# Shaping a minibinder against a Helicobacter FeoA-like protein

The target is the ferrous iron transporter FeoA-like domain-containing protein from Helicobacter.

Target sequence: MSLLECQKNKRYTILDITTPDLDLKERLMSFGIATGVEFELLQHSLRKATFSIAIERAQVALRSSEAKHILVRPL

Starting binder sequence: NNSKNGGNFTIEDIEEMMEELRSLVEEIKRKKSKSLGEYFEDIYKDLEKEVEEFKKEIEEGELSEEDIQEMIENFLKFLRQFRNSLKRVLSQ

Predicted complex (target, then binder):
């Protein structure tokens, strides 16, 4: 499943980031998004164009176009 | 205080937050990275569009007052989280 299907206030582990776009992967890593990292879905914008997740002590915003490439599993 | 607002949150609160977010995005573009700032600017523009569509729905009477208040509260929660994301970038 991708991050797009996550439920609010639930925790997940990142399995893979399935985009060939190296700039996107680097940007995601700078946010702390990488395989094996745990997060919680906090909230989404009014129309789900943007998602907010918690990684440790940081809150990270992701566009839906990026989130669809982030594969996850429930904890 | 005997305010008649049914949740203490308004569209003005959203618009104030959007102004603050725009300023933070501009700061990232100048002080950190133009490319990273443009990424957050794209998010900001998506949010602007969502606000405009929300205002239109309110104007057209498509939403109950209770739904409007819940949507404002949830969106402000999101906007505060986005602000935290931008401030973290500026502090790095």
């Amino acid at each position: 499943m991708s991050l797009l299907e996550c439920q609010k206030n639930k925790r997940y582990t990142i399995l893979d980031i399935t985009t060939p776009d190296l700039d996107l992967k680097e940007r995601l890593m700078s946010f702390g998004i990488a395989t094996g990292v745990e997060f919680e879905l906090l909230q989404h914008s009014l129309r789900k164009a943007t998602f907010s997740i918690a990684i440790e002590r940081a809150q990270v915003a992701l566009r839906s176009s990026e989130a669809k490439h982030i594969l996850v599993r429930p904890l | 205080n005997n305010s008649k607002n049914g949740g203490n949150f308004t569209i003005e609160d959203i618009e104030e937050m959007m102004e603050e977010l725009r300023s933070l995005v501009e700061e990232i573009k100048r002080k950190k990275s133009k490319s990273l700032g443009e990424y957050f600017e794209d998010i900001y523009k998506d949010l602007e569009k969502e606000v405009e569509e929300f205002k239109k729905e309110i104007e057209e009477g498509e939403l109950s007052e209770e739904d409007i208040q819940e949507m404002i509260e949830n969106f402000l929660k999101f906007l505060r989280q986005f602000r935290n994301s931008l401030k973290r970038v500026l502090s790095q």

Every structure and every effect on binding described here is a computed prediction, at best a reasonable guess, and none has been measured.

## Along the target's strands and the adjoining loop

The F78T substitution in the binder is predicted to reduce affinity for the target. In the starting design, F78 on helix 3 lies against target Q43, H44, S45, T50, F51 and S52. Threonine is probably too small to cover this patch, and the variant has no reliably modelled position on the target. The starting design remains the running best.

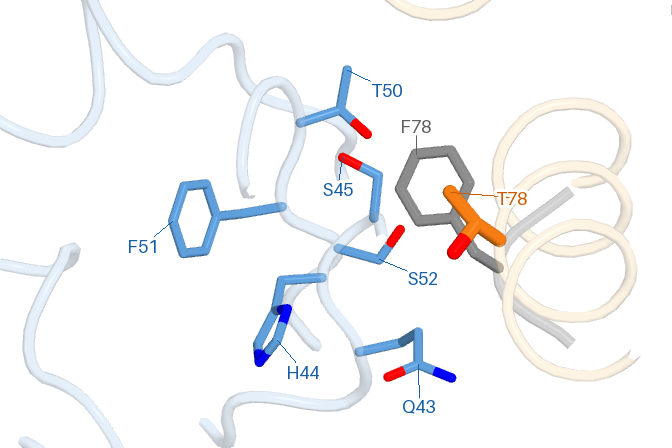
Binder mutation F78T, with the old side chain in gray, the new one in orange, and target Q43, H44, S45, T50, F51 and S52 in blue. Each close-up shows one of several predicted models, with close polar atoms joined by dashes; some don't hold up in repeat predictions, and the text doesn't count them.

The predicted interface for S85Y is likely about as good as that of the running best. On helix 3, serine's hydrogen bond to the backbone of target Q59 gives way to a ring resting on target Q59, V60 and A61. Binder D42 and E50 gain contacts, while F78 loses touch with target F51 and S52, and F40 with target F31. Gains and losses may cancel, and the mutation is set aside.

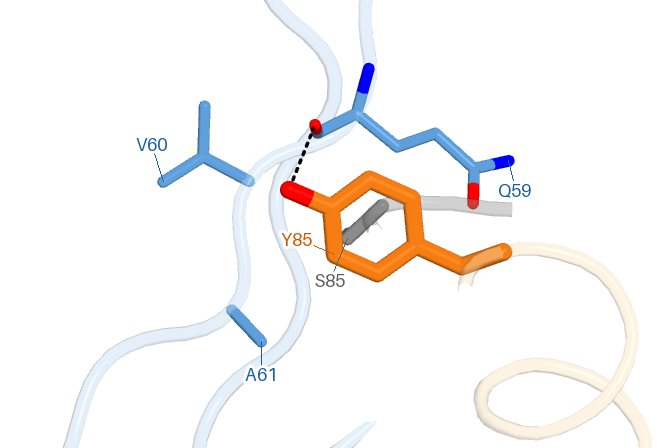
Binder mutation S85Y beside target Q59, V60 and A61.

When D42H is introduced, the modelled complex is essentially no tighter or weaker. D42 on binder helix 2 forms a salt bridge with target R63, whereas histidine simply leans against that arginine. This charge pair therefore seems replaceable, but with nothing gained, D42 stays.

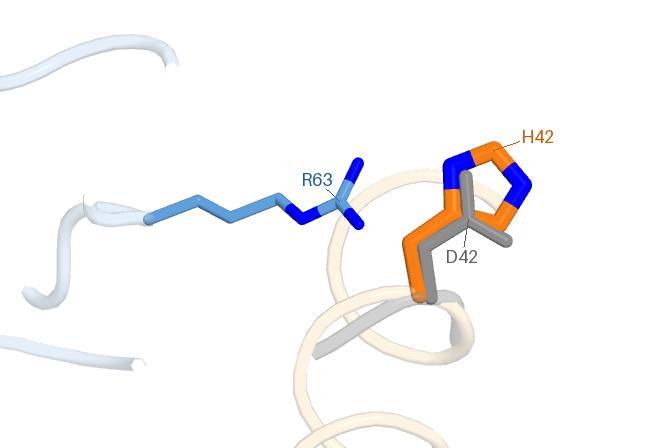
Binder mutation D42H next to target R63.

In terms of predicted binding, Q81D makes the binder inferior to the running best. Q81 on helix 3 touches target L42, S52 and Q59 and hydrogen bonds to S52. With aspartate, the binding mode becomes uncertain. The shorter side chain may fail to span these residues while also placing a charge near the nonpolar L42.

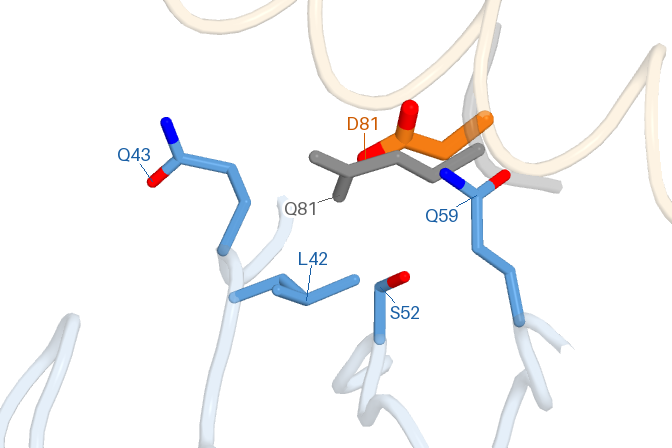
Binder mutation Q81D among target L42, Q43, S52 and Q59.

F78Q on the binder sends predicted binding far below that of the running best. Glutamine is longer than threonine, yet it too leaves the complex without a dependable arrangement. A flexible, polar amide is apparently a poor substitute for the flat ring that covers target Q43 to S45 and T50 to S52.

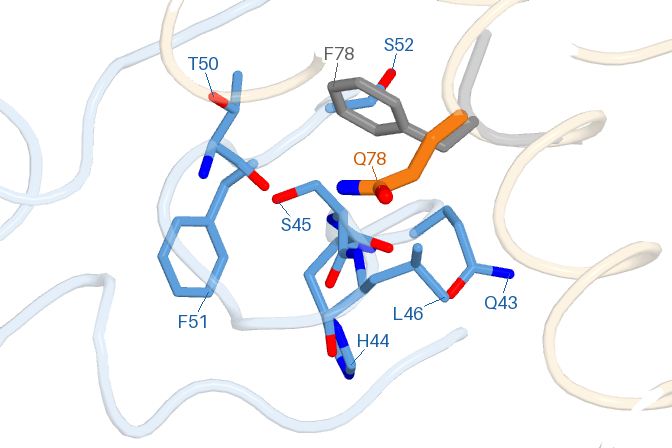
Binder mutation F78Q, overlaid on the earlier design's pose, with target Q43 to L46 and T50 to S52.

The F75Y substitution is expected to lower affinity for the target. F75 on binder helix 3 sits against target loop residues S45 and L46. Tyrosine adds only a hydroxyl, but the binder can no longer be placed with confidence. That group may lack room, or may be buried without a hydrogen bond partner.

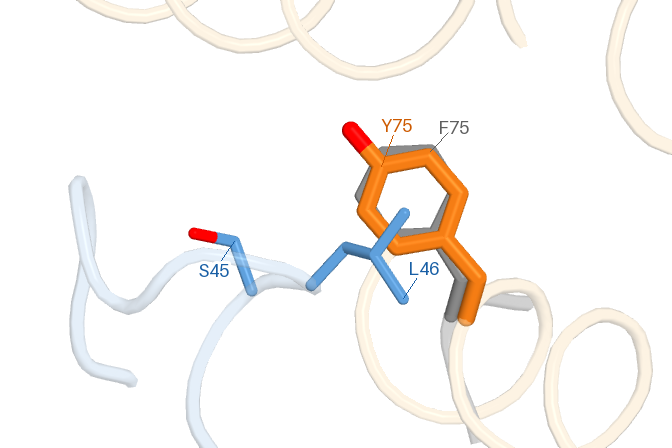
Binder mutation F75Y beside target S45 and L46.

The predicted interface for I43T is likely better than that of the running best. On binder helix 2, threonine touches target T50 and R63 just as isoleucine does. Elsewhere, binder S35 gains a hydrogen bond to target R27, and binder E50 meets target A49. A smaller, more polar residue may let the helix settle differently, although the local contacts alone do not explain the gain. This variant becomes the running best.

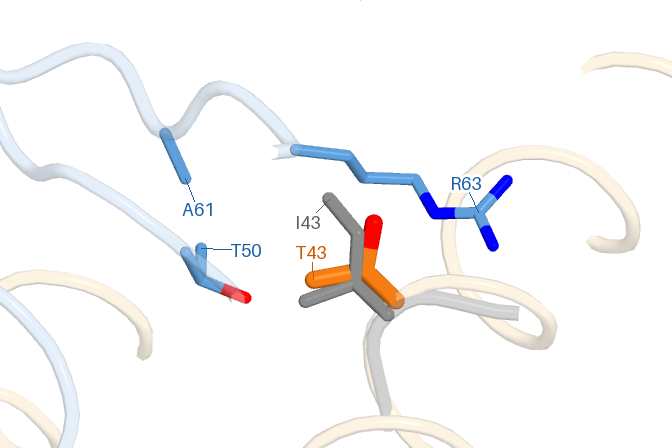
Binder mutation I43T near target T50, A61 and R63.

## The helical patch, the charged loop and the surface between

When L36Y is introduced, the modelled complex is much weaker. In the running best, L36 on helix 2 rests against R27 in a target helix. The tyrosine variant has no trustworthy bound arrangement, perhaps because a long aromatic side chain cannot reproduce the fit of a compact, nonpolar leucine.

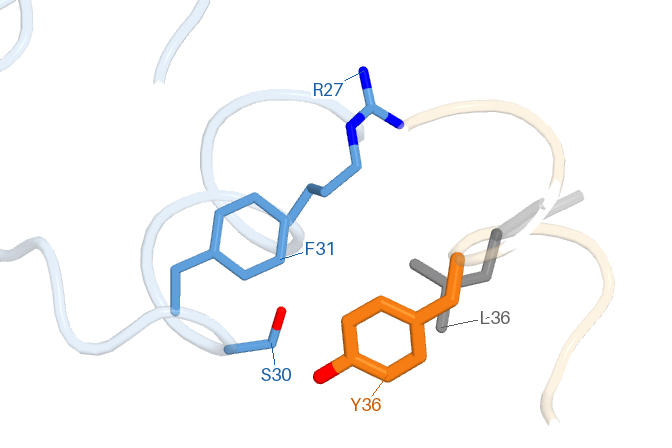
Binder mutation L36Y near target R27, S30 and F31.

For binding the target, E57K is predicted to leave the binder inferior to the running best. E57 on helix 2 forms a salt bridge with target loop residue R47, while lysine finds no lasting partner on the target. Losing that attraction is the likely cost, since a positive side chain cannot pair with arginine in the same way.

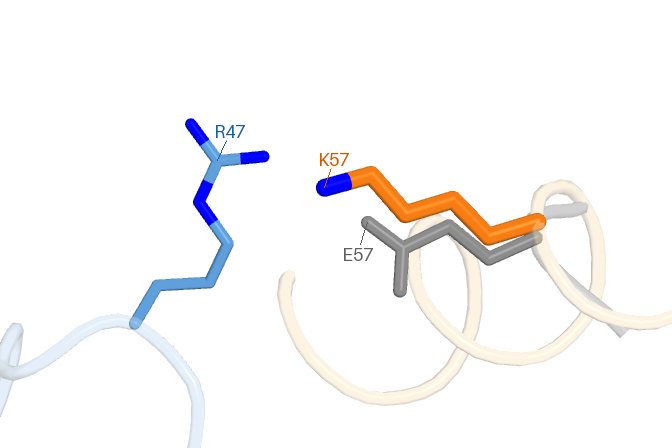
Binder mutation E57K with target R47.

With F78I on the binder, computed binding is sharply down against the running best. The ring's broad contact with the target's strands gives way to an uncertain binding mode. Isoleucine is hydrophobic, so that property alone seems insufficient. Taken with threonine and glutamine, it suggests that this position depends on the size and flat shape of phenylalanine.

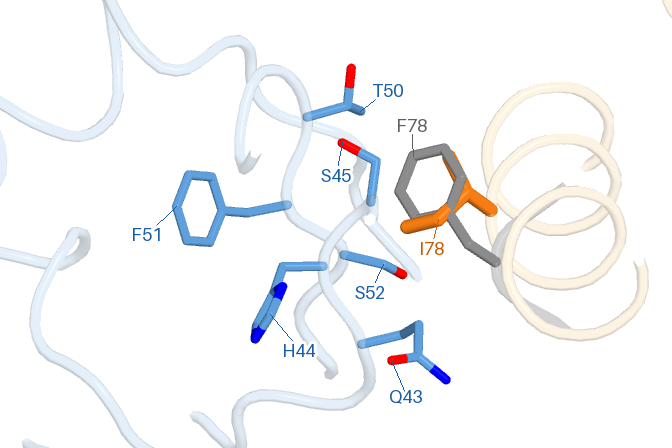
Binder mutation F78I against target Q43 to S45 and T50 to S52.

The Y39L substitution greatly reduces predicted affinity. Y39 on binder helix 2 nestles against target R27, F31 and E66, and hydrogen bonds to E66. Leucine offers neither the ring nor the hydroxyl, which may be why no convincing complex emerges for this variant.

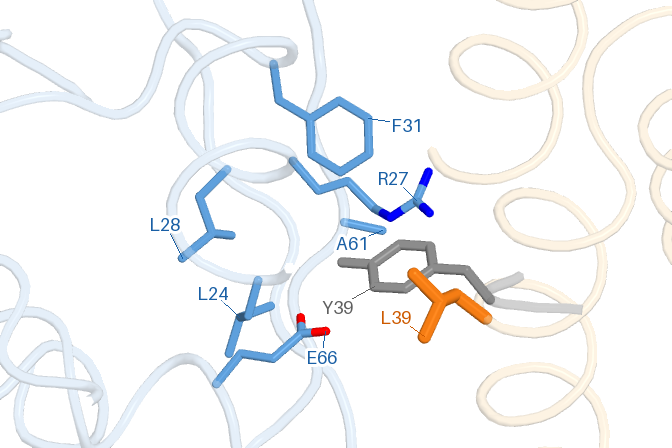
Binder mutation Y39L, overlaid on the earlier design's pose, with target residues including R27, F31 and E66.

The modelled interface for F82E is likely far worse than that of the running best. F82 on binder helix 3 covers target A61, and with glutamate the binder's placement becomes unreliable. Alanine's methyl group suits a hydrophobic neighbor and probably offers nothing to offset the cost of burying a charge.

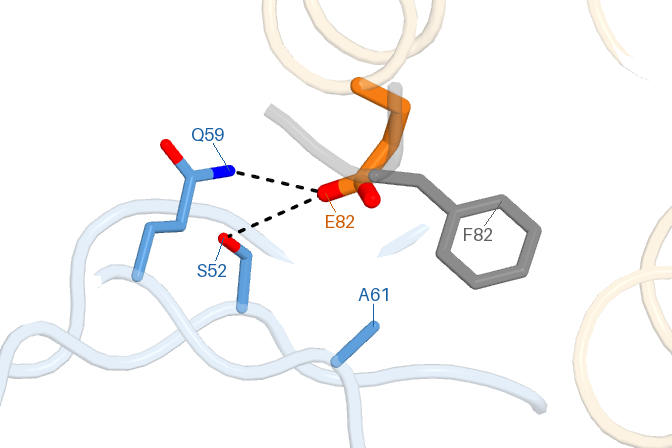
Binder mutation F82E near target S52, Q59 and A61.

When L47S is introduced, the complex is predicted to be far weaker. Binder L47 on helix 2 only grazes target S45 and T50, so its direct contacts do not explain why the serine variant lacks a well-defined bound position. One possibility is that leucine supports the packing of the binder's own helices, holding other interface residues in place.

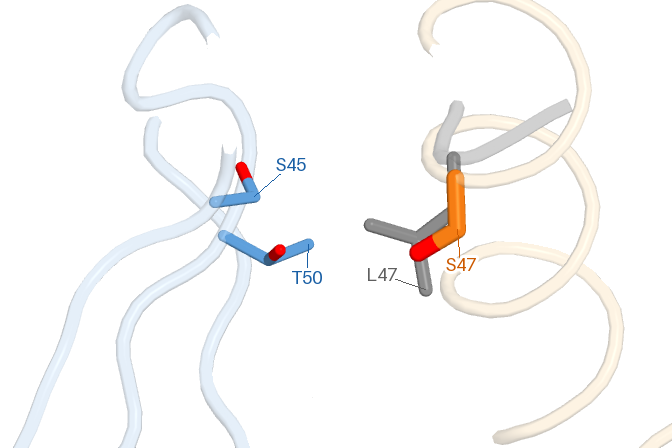
Binder mutation L47S near target S45 and T50.

## The strand surface and its flanks

In terms of predicted binding, Q81Y makes the binder superior to the running best. Tyrosine on helix 3 keeps glutamine's contacts with target L42, S52 and Q59 and also reaches Q43, though the hydrogen bond to S52 disappears. Wider coverage of the strands seems to outweigh that bond, which also fits the poorer result with the short aspartate. Q81Y joins I43T in the running best.

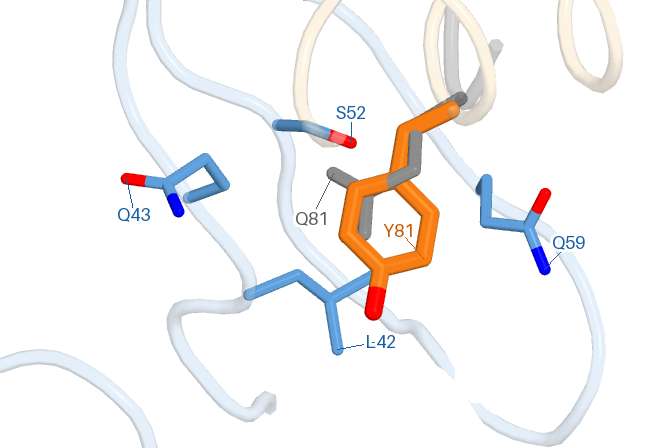
Binder mutation Q81Y among target L42, Q43, S52 and Q59.

T43E on the binder takes expected binding steeply down from the running best. Threonine here touches target R63. Glutamate touches both R63 and A61, but brings its negative charge close to target E66, and binder F40 loses contact with target F31. Repulsion plausibly outweighs the added packing, so a nearby arginine does not by itself make a site suitable for an acid.

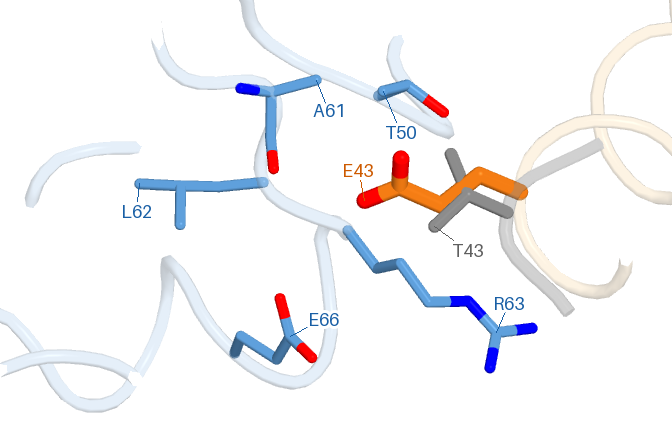
Binder mutation T43E with target T50, A61, L62, R63 and E66.

The Y39I substitution causes a large drop in computed affinity. Isoleucine retains contact with target R27 but loses F31 and E66, including the hydrogen bond. Binder F40 also parts from target F31, and binder E50 loses a hydrogen bond to the backbone of target K48. Like leucine, isoleucine seems unable to span this patch, although neither variant separates the value of the ring from that of its hydroxyl.

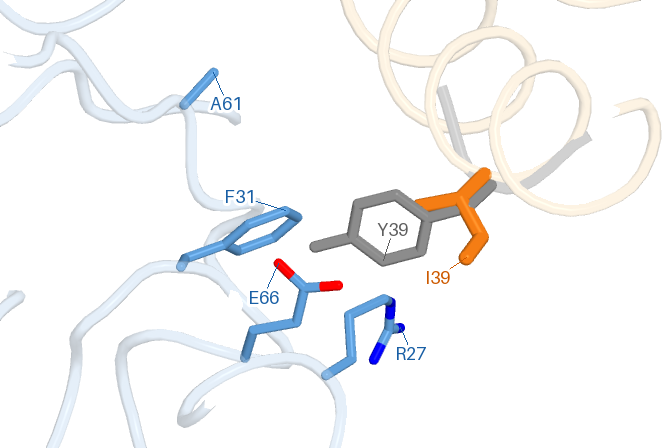
Binder mutation Y39I with target R27, F31, A61 and E66.

The predicted interface for E57A is likely worse than that of the running best. Alanine gives up the salt bridge to target R47 and makes no consistent contact in its place. Because both removing and reversing this binder charge are unfavorable, the missing salt bridge is the simplest explanation for the two results.

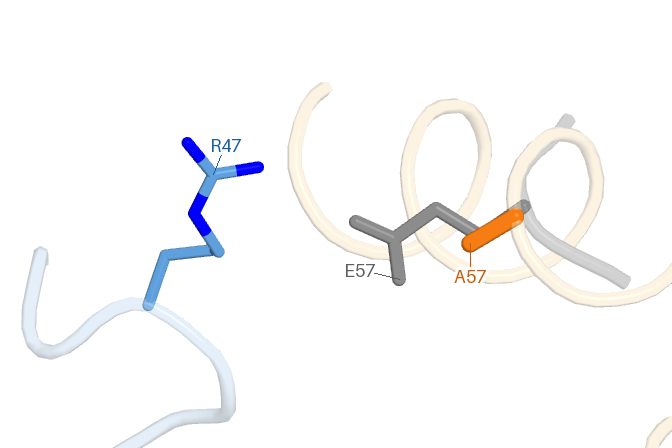
Binder mutation E57A with target R47.

When L36E is introduced, the modelled complex is much weaker. In the current running best, L36 only brushes target R27, and glutamate holds no persistent target contact. Binder Y39 even gains contact with target R63 and a hydrogen bond to the backbone of target A61, so the contacts do not account for the loss. Together with L36Y, this suggests that leucine may help maintain the binder's local structure.

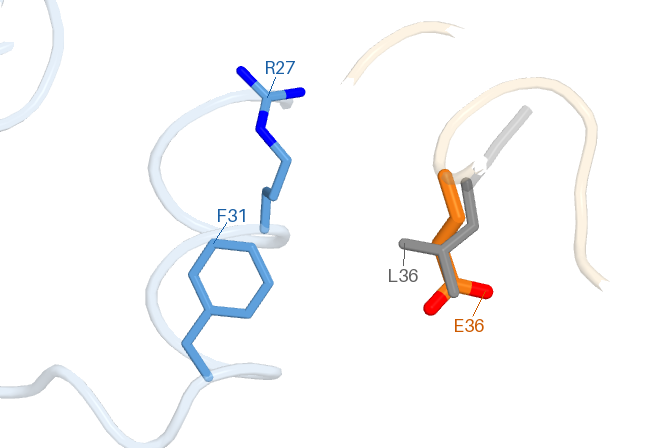
Binder mutation L36E near target R27 and F31.

For binding the target, S85Q is predicted to make the binder far superior to the running best. Serine on helix 3 hydrogen bonds to the backbone of target Q59, whereas glutamine lies along target V60 and bonds to the backbone of A61. Binder L36 gains contact with target F31, and binder R88 bonds to the backbone of target R57, while binder N84 loses its packing against target Q59. Glutamine may succeed by combining packing with a backbone hydrogen bond, where serine and tyrosine each supply only one. The mutation is kept.

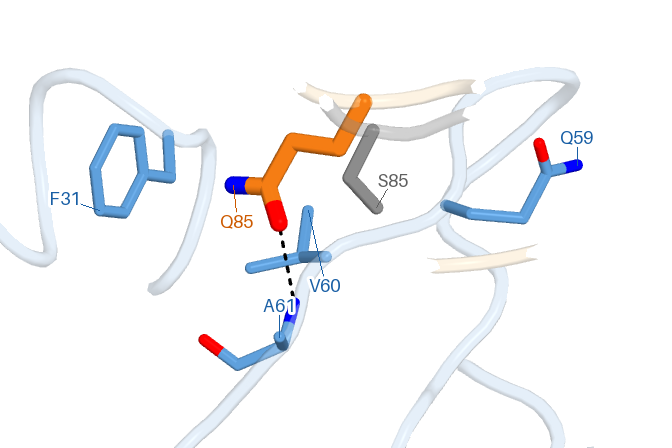
Binder mutation S85Q with target F31, Q59, V60 and A61.

## The interface as a whole

The best design overall carries I43T, Q81Y and S85Q. Its interface is modelled with confidence, and its predicted binding is far better than that of the starting design.

Final binder sequence: NNSKNGGNFTIEDIEEMMEELRSLVEEIKRKKSKSLGEYFEDTYKDLEKEVEEFKKEIEEGELSEEDIQEMIENFLKFLRYFRNQLKRVLSQ

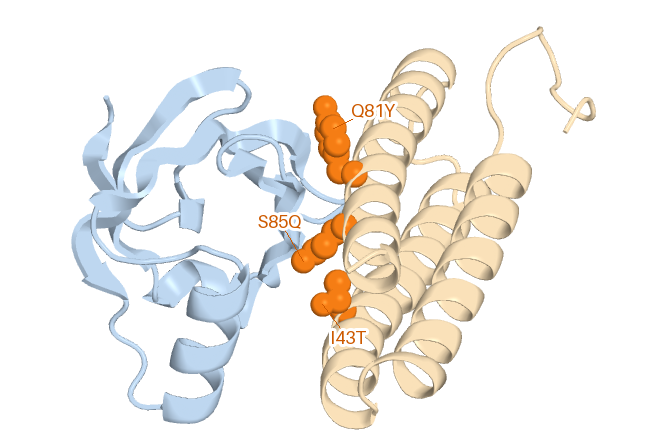
The final complex, with the target in pale blue, the binder in pale orange, and the side chains changed by I43T, Q81Y and S85Q as orange spheres.

Along the target's strands, the predictions favor broad aromatic coverage from binder helix 3, with phenylalanine at 78 and 82 and tyrosine at 81. They also favor glutamine at 85, which can both rest on the strand and hydrogen bond to its backbone. At the target's helices, they favor binder Y39, whose ring meets target R27 and F31 and whose hydroxyl can reach E66. A small, uncharged threonine at binder position 43 suits the space beside target R63.

At the target's loop, the predictions favor phenylalanine at binder position 75 against target L46 and an acid at 57 opposite target R47. Binder E50 hydrogen bonds along this loop's backbone and binder E53 also pairs with R47, although no variant tests either one.

The changes to avoid in the binder, according to these predictions, are replacing the rings at 39 or 78 with nonaromatic side chains, adding a hydroxyl at 75, removing the acid at 57, and placing negative charge at 36, 43, 81 or 82. Binder L36 and L47 are also best left as leucines, since even a residue with little direct contact can matter greatly to the modelled complex.